# Reshaping a minibinder against a glutaredoxin domain-containing protein

The target was a glutaredoxin domain-containing protein from Bacillaceae. Its binding site combined a helical stretch, the loop after it and a loop near the start of the chain.

Target sequence: MTLYILPSCCKCEEVIKLFDKLGIDVTVINIFDNLDIGRSLTLDKGLPLLELNDEWLDYEMIMKRYKSEG

The starting design, an 86-residue minibinder, met this site with its first, third and fifth helices: SSREFRRRLRREIRKLARELGSPRIARILLDIVERDPQRAAIAFLLASAAIEQLGLSVEDAVDALEEIRNNPDLSQDEMREIFRSR

Co-folded model of the target and the binder:
Amino acid sequence: MTLYILPSCCKCEEVIKLFDKLGIDVTVINIFDNLDIGRSLTLDKGLPLLELNDEWLDYEMIMKRYKSEG
Amino acid sequence: SSREFRRRLRREIRKLARELGSPRIARILLDIVERDPQRAAIAFLLASAAIEQLGLSVEDAVDALEEIRNNPDLSQDEMREIFRSR
């Protein structure tokens, strides 16, 4: 599972901290390291964004799925 | 680091402005960087994507960026809608 983030993003930091607390391993990609993907994801969905299998979860969906477990 | 992030963001903004021949894009985005580098990064990505993927004119992108600069409380979703509604 892959988490797409921006540096210094409060919501992104919340998700990272949540996954660390839960012991969930995630590949973290700073979209500034891949601007082609970053532009498309930002325009279409927004950030932070989680890719899980073939699903896309935005911040609200991430928090609904995982925050109640911690 | 925050300083490294800002330096890289400024570099990408200036590169975009040169590629588009629009010093106004750089001026507006760099003003936003001074206040809120995260908002500036989102605005930069949205403007770049809207031009490349939606075919937005450079003039319309400048207008959208001016609206974002003038309204510092816009959320990421509200900023995205500014570009998508044009």

Every structure and every effect described here came from comparing computed predictions, and none was measured. Each trial placed one mutation in the best design so far, called the reference, and was judged against it.

## The third helix across the site

In the first trial, the binder bearing isoleucine 42 to serine was predicted to engage the target less tightly than the reference, which was then the starting design. Ile42, on the binder's third helix, had rested against the target's Leu6. The serine variant could not be placed reliably on the target, so its contacts were unknown, but a small polar side chain may have left that leucine poorly covered.

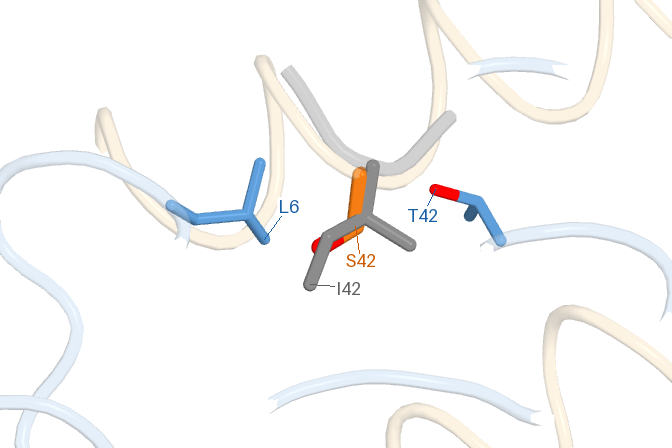
Isoleucine 42 to serine, with the old side chain in gray, the new one in orange, and the target's Leu6 and Thr42 in blue. The close-ups each come from a single predicted structure, whose polar contacts are dashed; only those that persist from model to model count as bonds in the text.

With leucine 45 to aspartate, predicted binding fell sharply. The binder's Leu45 had lain in the middle of the site, among the target's Ile31, Phe32, Arg39 and Thr42, and the variant yielded no trustworthy bound arrangement. Burying a carboxylate means stripping away its water, a cost that even the nearby arginine probably could not repay.

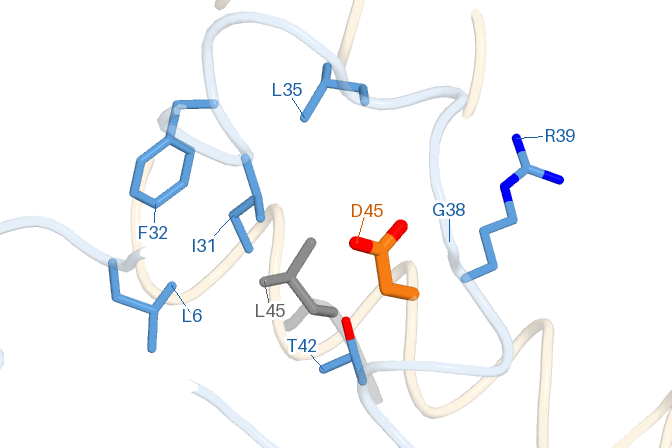
Leucine 45 to aspartate, with target residues including Ile31, Phe32, Arg39 and Thr42.

After glutamine 53 to arginine, the modelled affinity was about the same. The binder's Gln53 had only grazed the target's Arg39, Ser40 and Leu43, whereas arginine lay against Ser40, hydrogen-bonded to it and formed a salt bridge with the target's Asp44. Polar contacts at the edge of an interface compete with water, which may explain why these added so little. The starting design remained the reference.

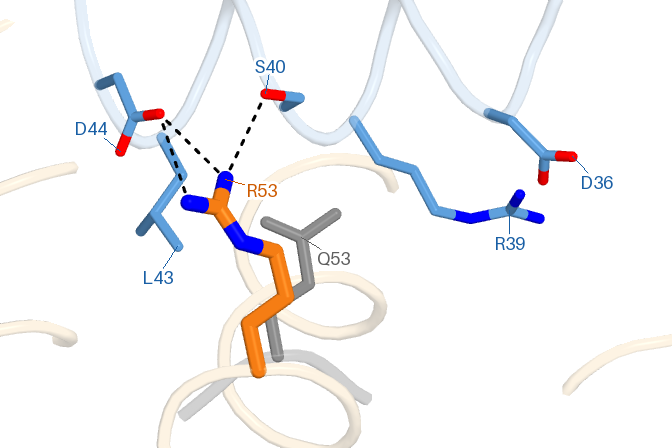
Glutamine 53 to arginine, near the target's Arg39, Ser40, Leu43 and Asp44.

## The target's Leu6 loop and Arg39 helix

Glutamine 38 to phenylalanine was expected to improve binding greatly. On the binder's third helix, Gln38 had touched only the target's Cys9, while the ring also reached Leu6 and Ser8. A broad nonpolar face plausibly covered this loop better than a flexible amide did.

Contacts shifted elsewhere too. The binder's Phe5, Leu45 and Gln76 gained packing against the target's Leu6, Gly38 and Leu47, respectively, while the losses included binder Ala41 against target Phe32 and binder Leu45 against target Arg39. The Phe38 design became the reference.

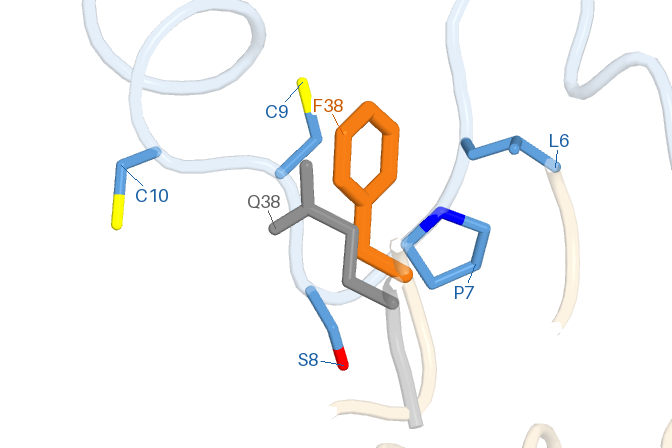
Glutamine 38 to phenylalanine, beside the target's Leu6, Pro7, Ser8, Cys9 and Cys10.

Alanine 49 to glutamate was evaluated for its effect on binding, and the prediction was strongly unfavorable. Both side chains, farther along the third helix, sat against the target's Arg39 and Leu43, but glutamate made no salt bridge with the arginine. The binder's Gln53 also lost touch with that leucine, although other contacts returned nearby. The likely problem was extra bulk and an unpaired charge in a close-fitting spot.

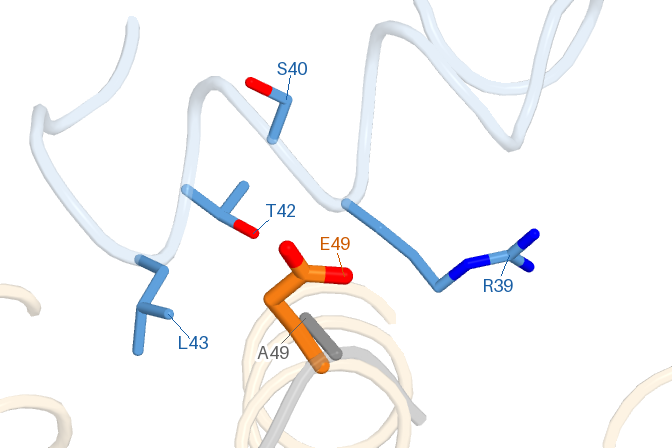
Alanine 49 to glutamate, with the target's Arg39, Ser40, Thr42 and Leu43.

Phenylalanine 38 to tyrosine, when placed in the reference, seemed unfavorable to predicted binding. The new ring still met the target's Leu6, Ser8 and Cys9, so the contacts did not explain the decline. One possibility was that the added hydroxyl gave up some water without finding a hydrogen-bond partner. The binder kept Phe38.

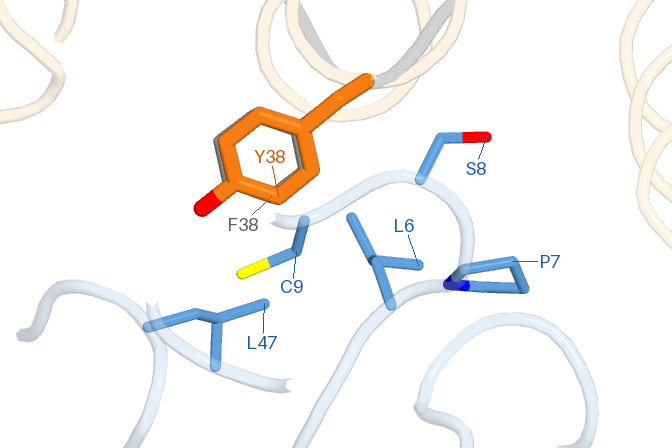
Phenylalanine 38 to tyrosine, with the target's Leu6, Pro7, Ser8, Cys9 and Leu47.

The binder bearing alanine 49 to glycine was computed to hold the target more tightly than the reference did. Without the methyl group, this position only brushed the target's Arg39 and Leu43. The binder's Gln53 gained a hydrogen bond to the target's Ser40, while the binder's Glu52 came near the like-charged target Asp36.

Removing bulk may have let the helices settle together at the price of some repulsion, a reading that also fitted the poor result with glutamate. Gly49 joined Phe38 in the reference.

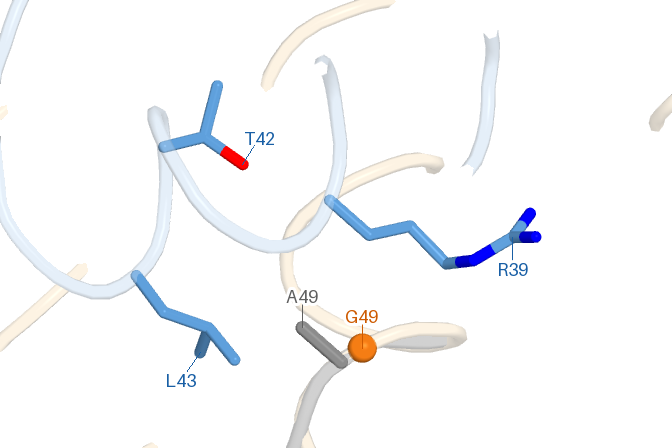
Alanine 49 to glycine, opposite the target's Arg39, Thr42 and Leu43.

With glutamine 53 to glutamate, modelled binding stayed about where it was. Glutamate preserved the hydrogen bond to the target's Ser40 and the contact with its Leu43, and added packing against the serine. Either an amide or a carboxylate can accept a hydrogen bond from a hydroxyl. Together with the earlier arginine result, this suggested a position largely indifferent to charge, and Gln53 stayed in the binder.

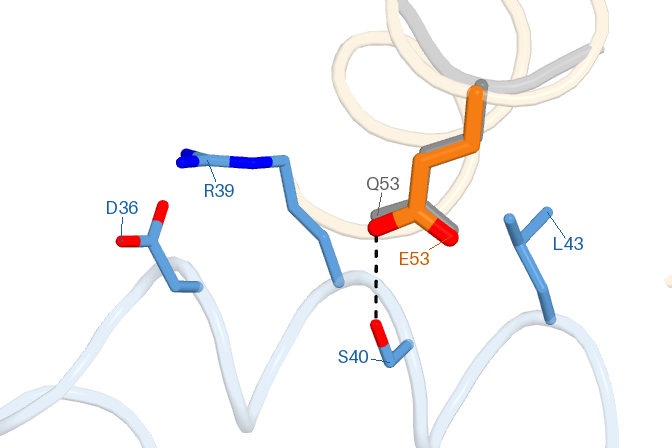
Glutamine 53 to glutamate, near the target's Asp36, Arg39, Ser40 and Leu43.

After alanine 41 to glycine, the predicted affinity was higher. Ala41, on the binder's third helix, had leaned on the target's Leu6, which glycine scarcely reached. However, the binder's Phe38 and Ile42 both gained contact with the target's Leu47, and the binder's Ser2 formed a hydrogen bond to the target's Ser8.

Glycine usually costs a helix some stability, but here the space it freed apparently let its neighbors fit better. Gly41 was carried forward with Phe38 and Gly49.

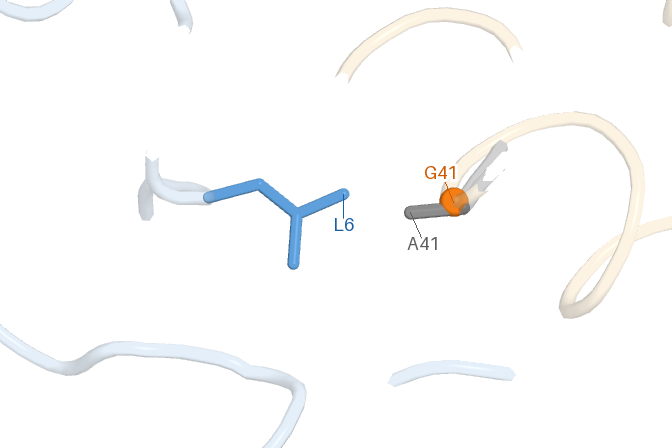
Alanine 41 to glycine, next to the target's Leu6.

## Around the target's Leu43 and Asp44

Leucine 46 to methionine was expected to leave binding essentially as it was. Either side chain on the binder's third helix covered the target's Thr42 and Leu43. The binder's Arg80 gained a hydrogen bond to the backbone of that leucine, while the binder's Gln53 lost contact with it. One medium-sized nonpolar residue seemed to serve as well as the other, and the mutation was not kept.

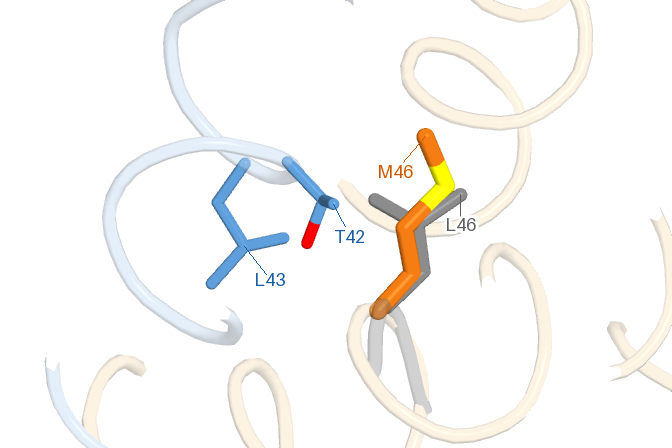
Leucine 46 to methionine, with the target's Thr42 and Leu43.

Arginine 84 to valine was evaluated next, and the computed verdict was neutral. From the binder's fifth helix, Arg84 had hydrogen-bonded to the backbone of the target's Leu43 and paired with its Asp44. Valine made no lasting contact with the target. That such a loss mattered so little suggested that these polar links contributed less than their appearance implied. The reference retained arginine.

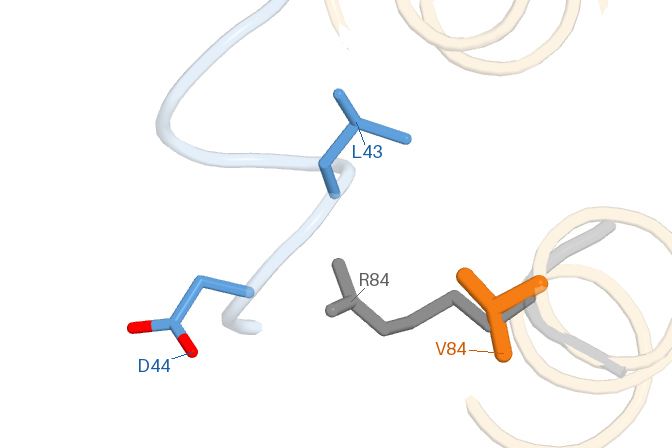
Arginine 84 to valine, with the target's Leu43 and Asp44.

## The surface spanning the target's Phe32 and Leu6

Phenylalanine 44 to tyrosine appeared inconsequential for predicted binding. The ring, on the binder's third helix, stayed against the target's Phe32, and the new hydroxyl hydrogen-bonded to the target's Arg39. That bond may simply have replaced similar ones with water. The reference was unchanged.

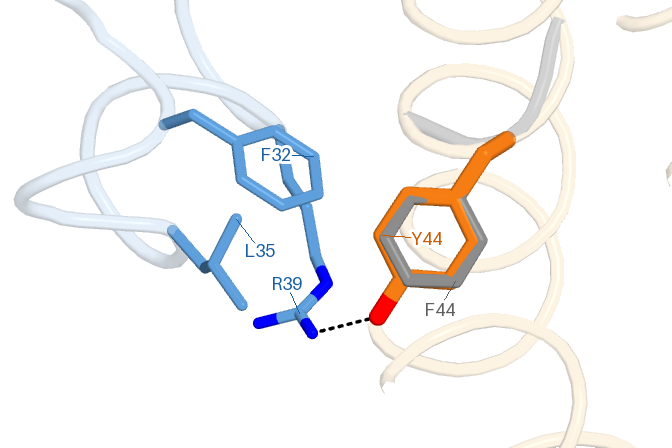
Phenylalanine 44 to tyrosine, beside the target's Phe32, Leu35 and Arg39.

The binder bearing phenylalanine 38 to methionine was predicted to engage the target far less tightly than the reference. Methionine still touched the target's Ser8 and Cys9 but gave up the ring's contacts with Leu6 and Leu47. Among other shifts, the binder's Ile42 traded the target's Leu47 for Thr42. Nonpolar character alone seemed insufficient here, probably because a slender, flexible chain could not span the same surface as a ring.

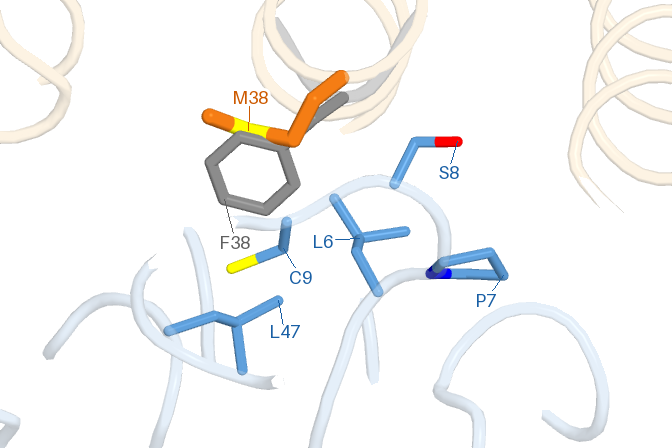
Phenylalanine 38 to methionine, with the target's Leu6, Pro7, Ser8, Cys9 and Leu47.

With leucine 9 to tyrosine, computed binding dropped steeply. Both residues met the target's Phe32, but the rest of the binder's first helix loosened its hold. Its Ser2 lost the hydrogen bond to target Ser8, its Phe5 left target Leu6, and its Arg8 no longer lay against target Phe32. The larger side chain may have wedged this helix away from the site, so a preserved local contact hid wider disruption.

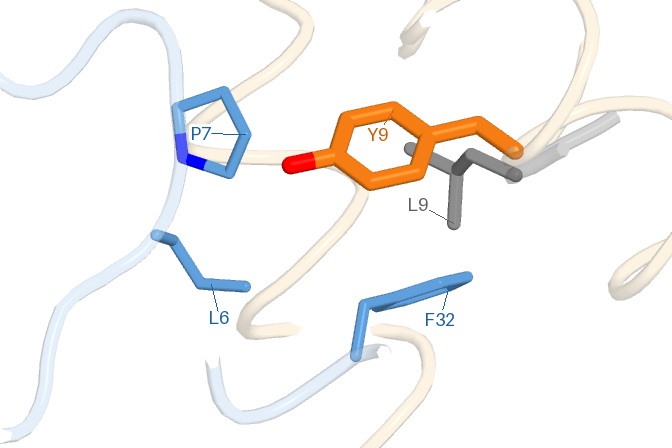
Leucine 9 to tyrosine, near the target's Leu6, Pro7 and Phe32.

After isoleucine 42 to glutamine, the expected affinity was little changed. The binder's Ile42 had been touching the target's Leu6 and Leu47, whereas glutamine merely skimmed Leu6. The earlier setback with serine therefore could not be read as a general ban on polar residues here. Glutamine's greater size might have helped, but the two trials also began from different references. Isoleucine was retained.

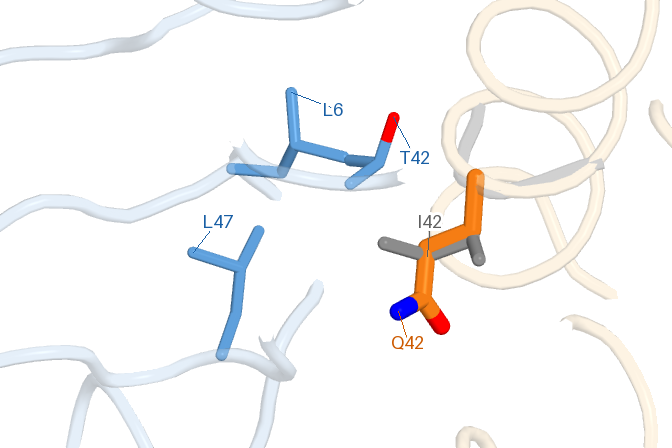
Isoleucine 42 to glutamine, with the target's Leu6, Thr42 and Leu47.

Phenylalanine 38 to isoleucine was expected to weaken binding severely. Like methionine, isoleucine kept the target's Ser8 and Cys9 but missed its Leu6 and Leu47. The binder's Ser2, Ile42 and Phe44 also lost their respective contacts with the target's Ser8, Leu47 and Phe32. A short, branched side chain presumably lacked the reach of the flat ring, which stayed in the reference.

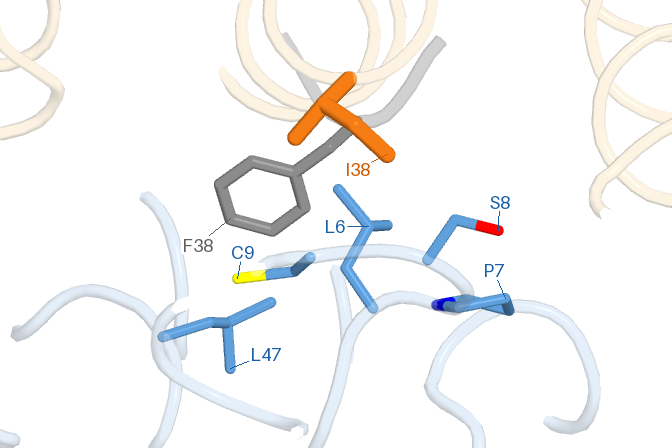
Phenylalanine 38 to isoleucine, with the target's Leu6, Pro7, Ser8, Cys9 and Leu47.

## Along the target's helical stretch

Leucine 45 to tyrosine was assessed, and its predicted effect on binding was unfavorable. In this reference, the binder's Leu45 nestled against the target's Ile31, Gly38 and Thr42. Tyrosine kept those partners, added the target's Phe32, Leu35 and Arg39, and hydrogen-bonded to the backbone of Ile31. The richer contacts did not account for the result, although crowding or the cost of burying a polar group could have outweighed them.

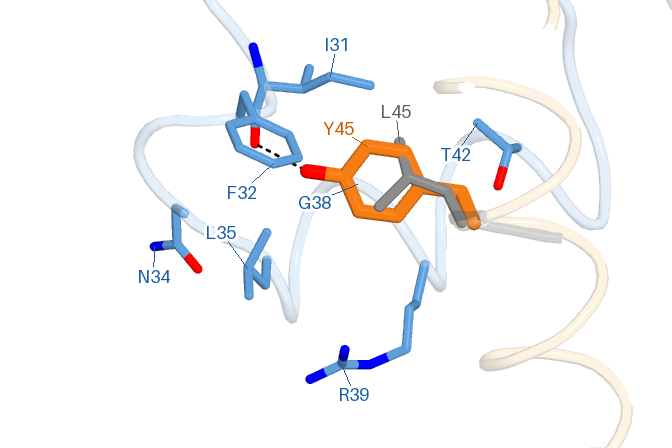
Leucine 45 to tyrosine, among the target's Ile31, Phe32, Leu35, Gly38, Arg39 and Thr42.

Leucine 54 to phenylalanine, when placed in the reference, seemed to make no real difference to modelled binding. Near the end of the binder's third helix, either side chain rested on the target's Leu43. The ring found no new partner, which probably explained why its size brought no benefit, and the mutation was set aside.

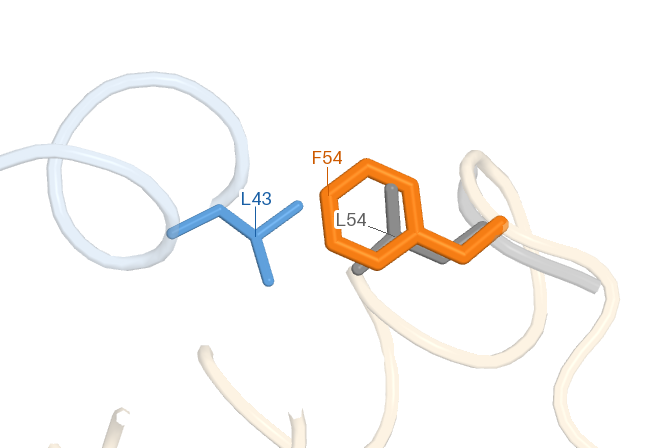
Leucine 54 to phenylalanine, next to the target's Leu43.

## The interface as a whole

The best design carried glutamine 38 to phenylalanine, alanine 41 to glycine and alanine 49 to glycine. Its interface was modelled with confidence, and it was predicted to bind far better than the starting design.

Its sequence was: SSREFRRRLRREIRKLARELGSPRIARILLDIVERDPFRAGIAFLLASGAIEQLGLSVEDAVDALEEIRNNPDLSQDEMREIFRSR

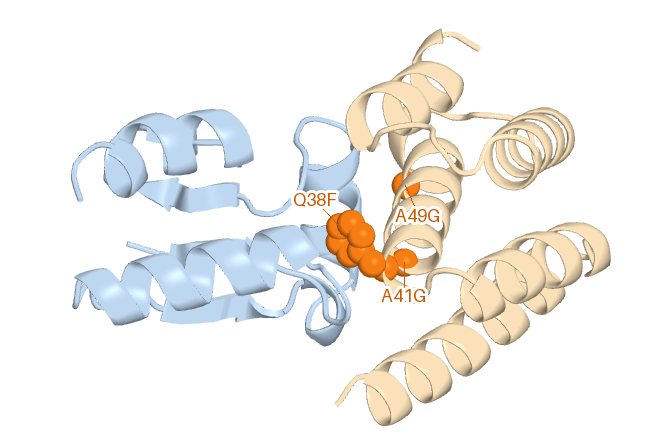
The whole final complex, with the target in pale blue, the binder in pale orange and the side chains that differ from the start as orange spheres.

The predictions favored a binder whose third helix fitted closely across the site. The clearest preference was for phenylalanine at binder position 38, spanning the target's Leu6, Ser8, Cys9 and Leu47. Tyrosine there fared worse, and glutamine, methionine and isoleucine far worse. Leucine was preferred at binder position 45, against the target's Ile31, Gly38 and Thr42, and at position 9 on the first helix, against the target's Phe32. At binder positions 41 and 49, glycine outdid even alanine, apparently by making room for neighboring contacts.

Binder positions 46 and 54 accepted the other nonpolar residues tried, position 44 accepted tyrosine, and position 42 tolerated glutamine, although serine had hurt in the starting design. Adding a salt bridge to the target's Asp44 from binder position 53, or removing the one from position 84, changed little. The predictions argued chiefly against acidic residues at binder positions 45 and 49, tyrosine in place of the leucines at 9 and 45, and giving up the plain aromatic ring at 38.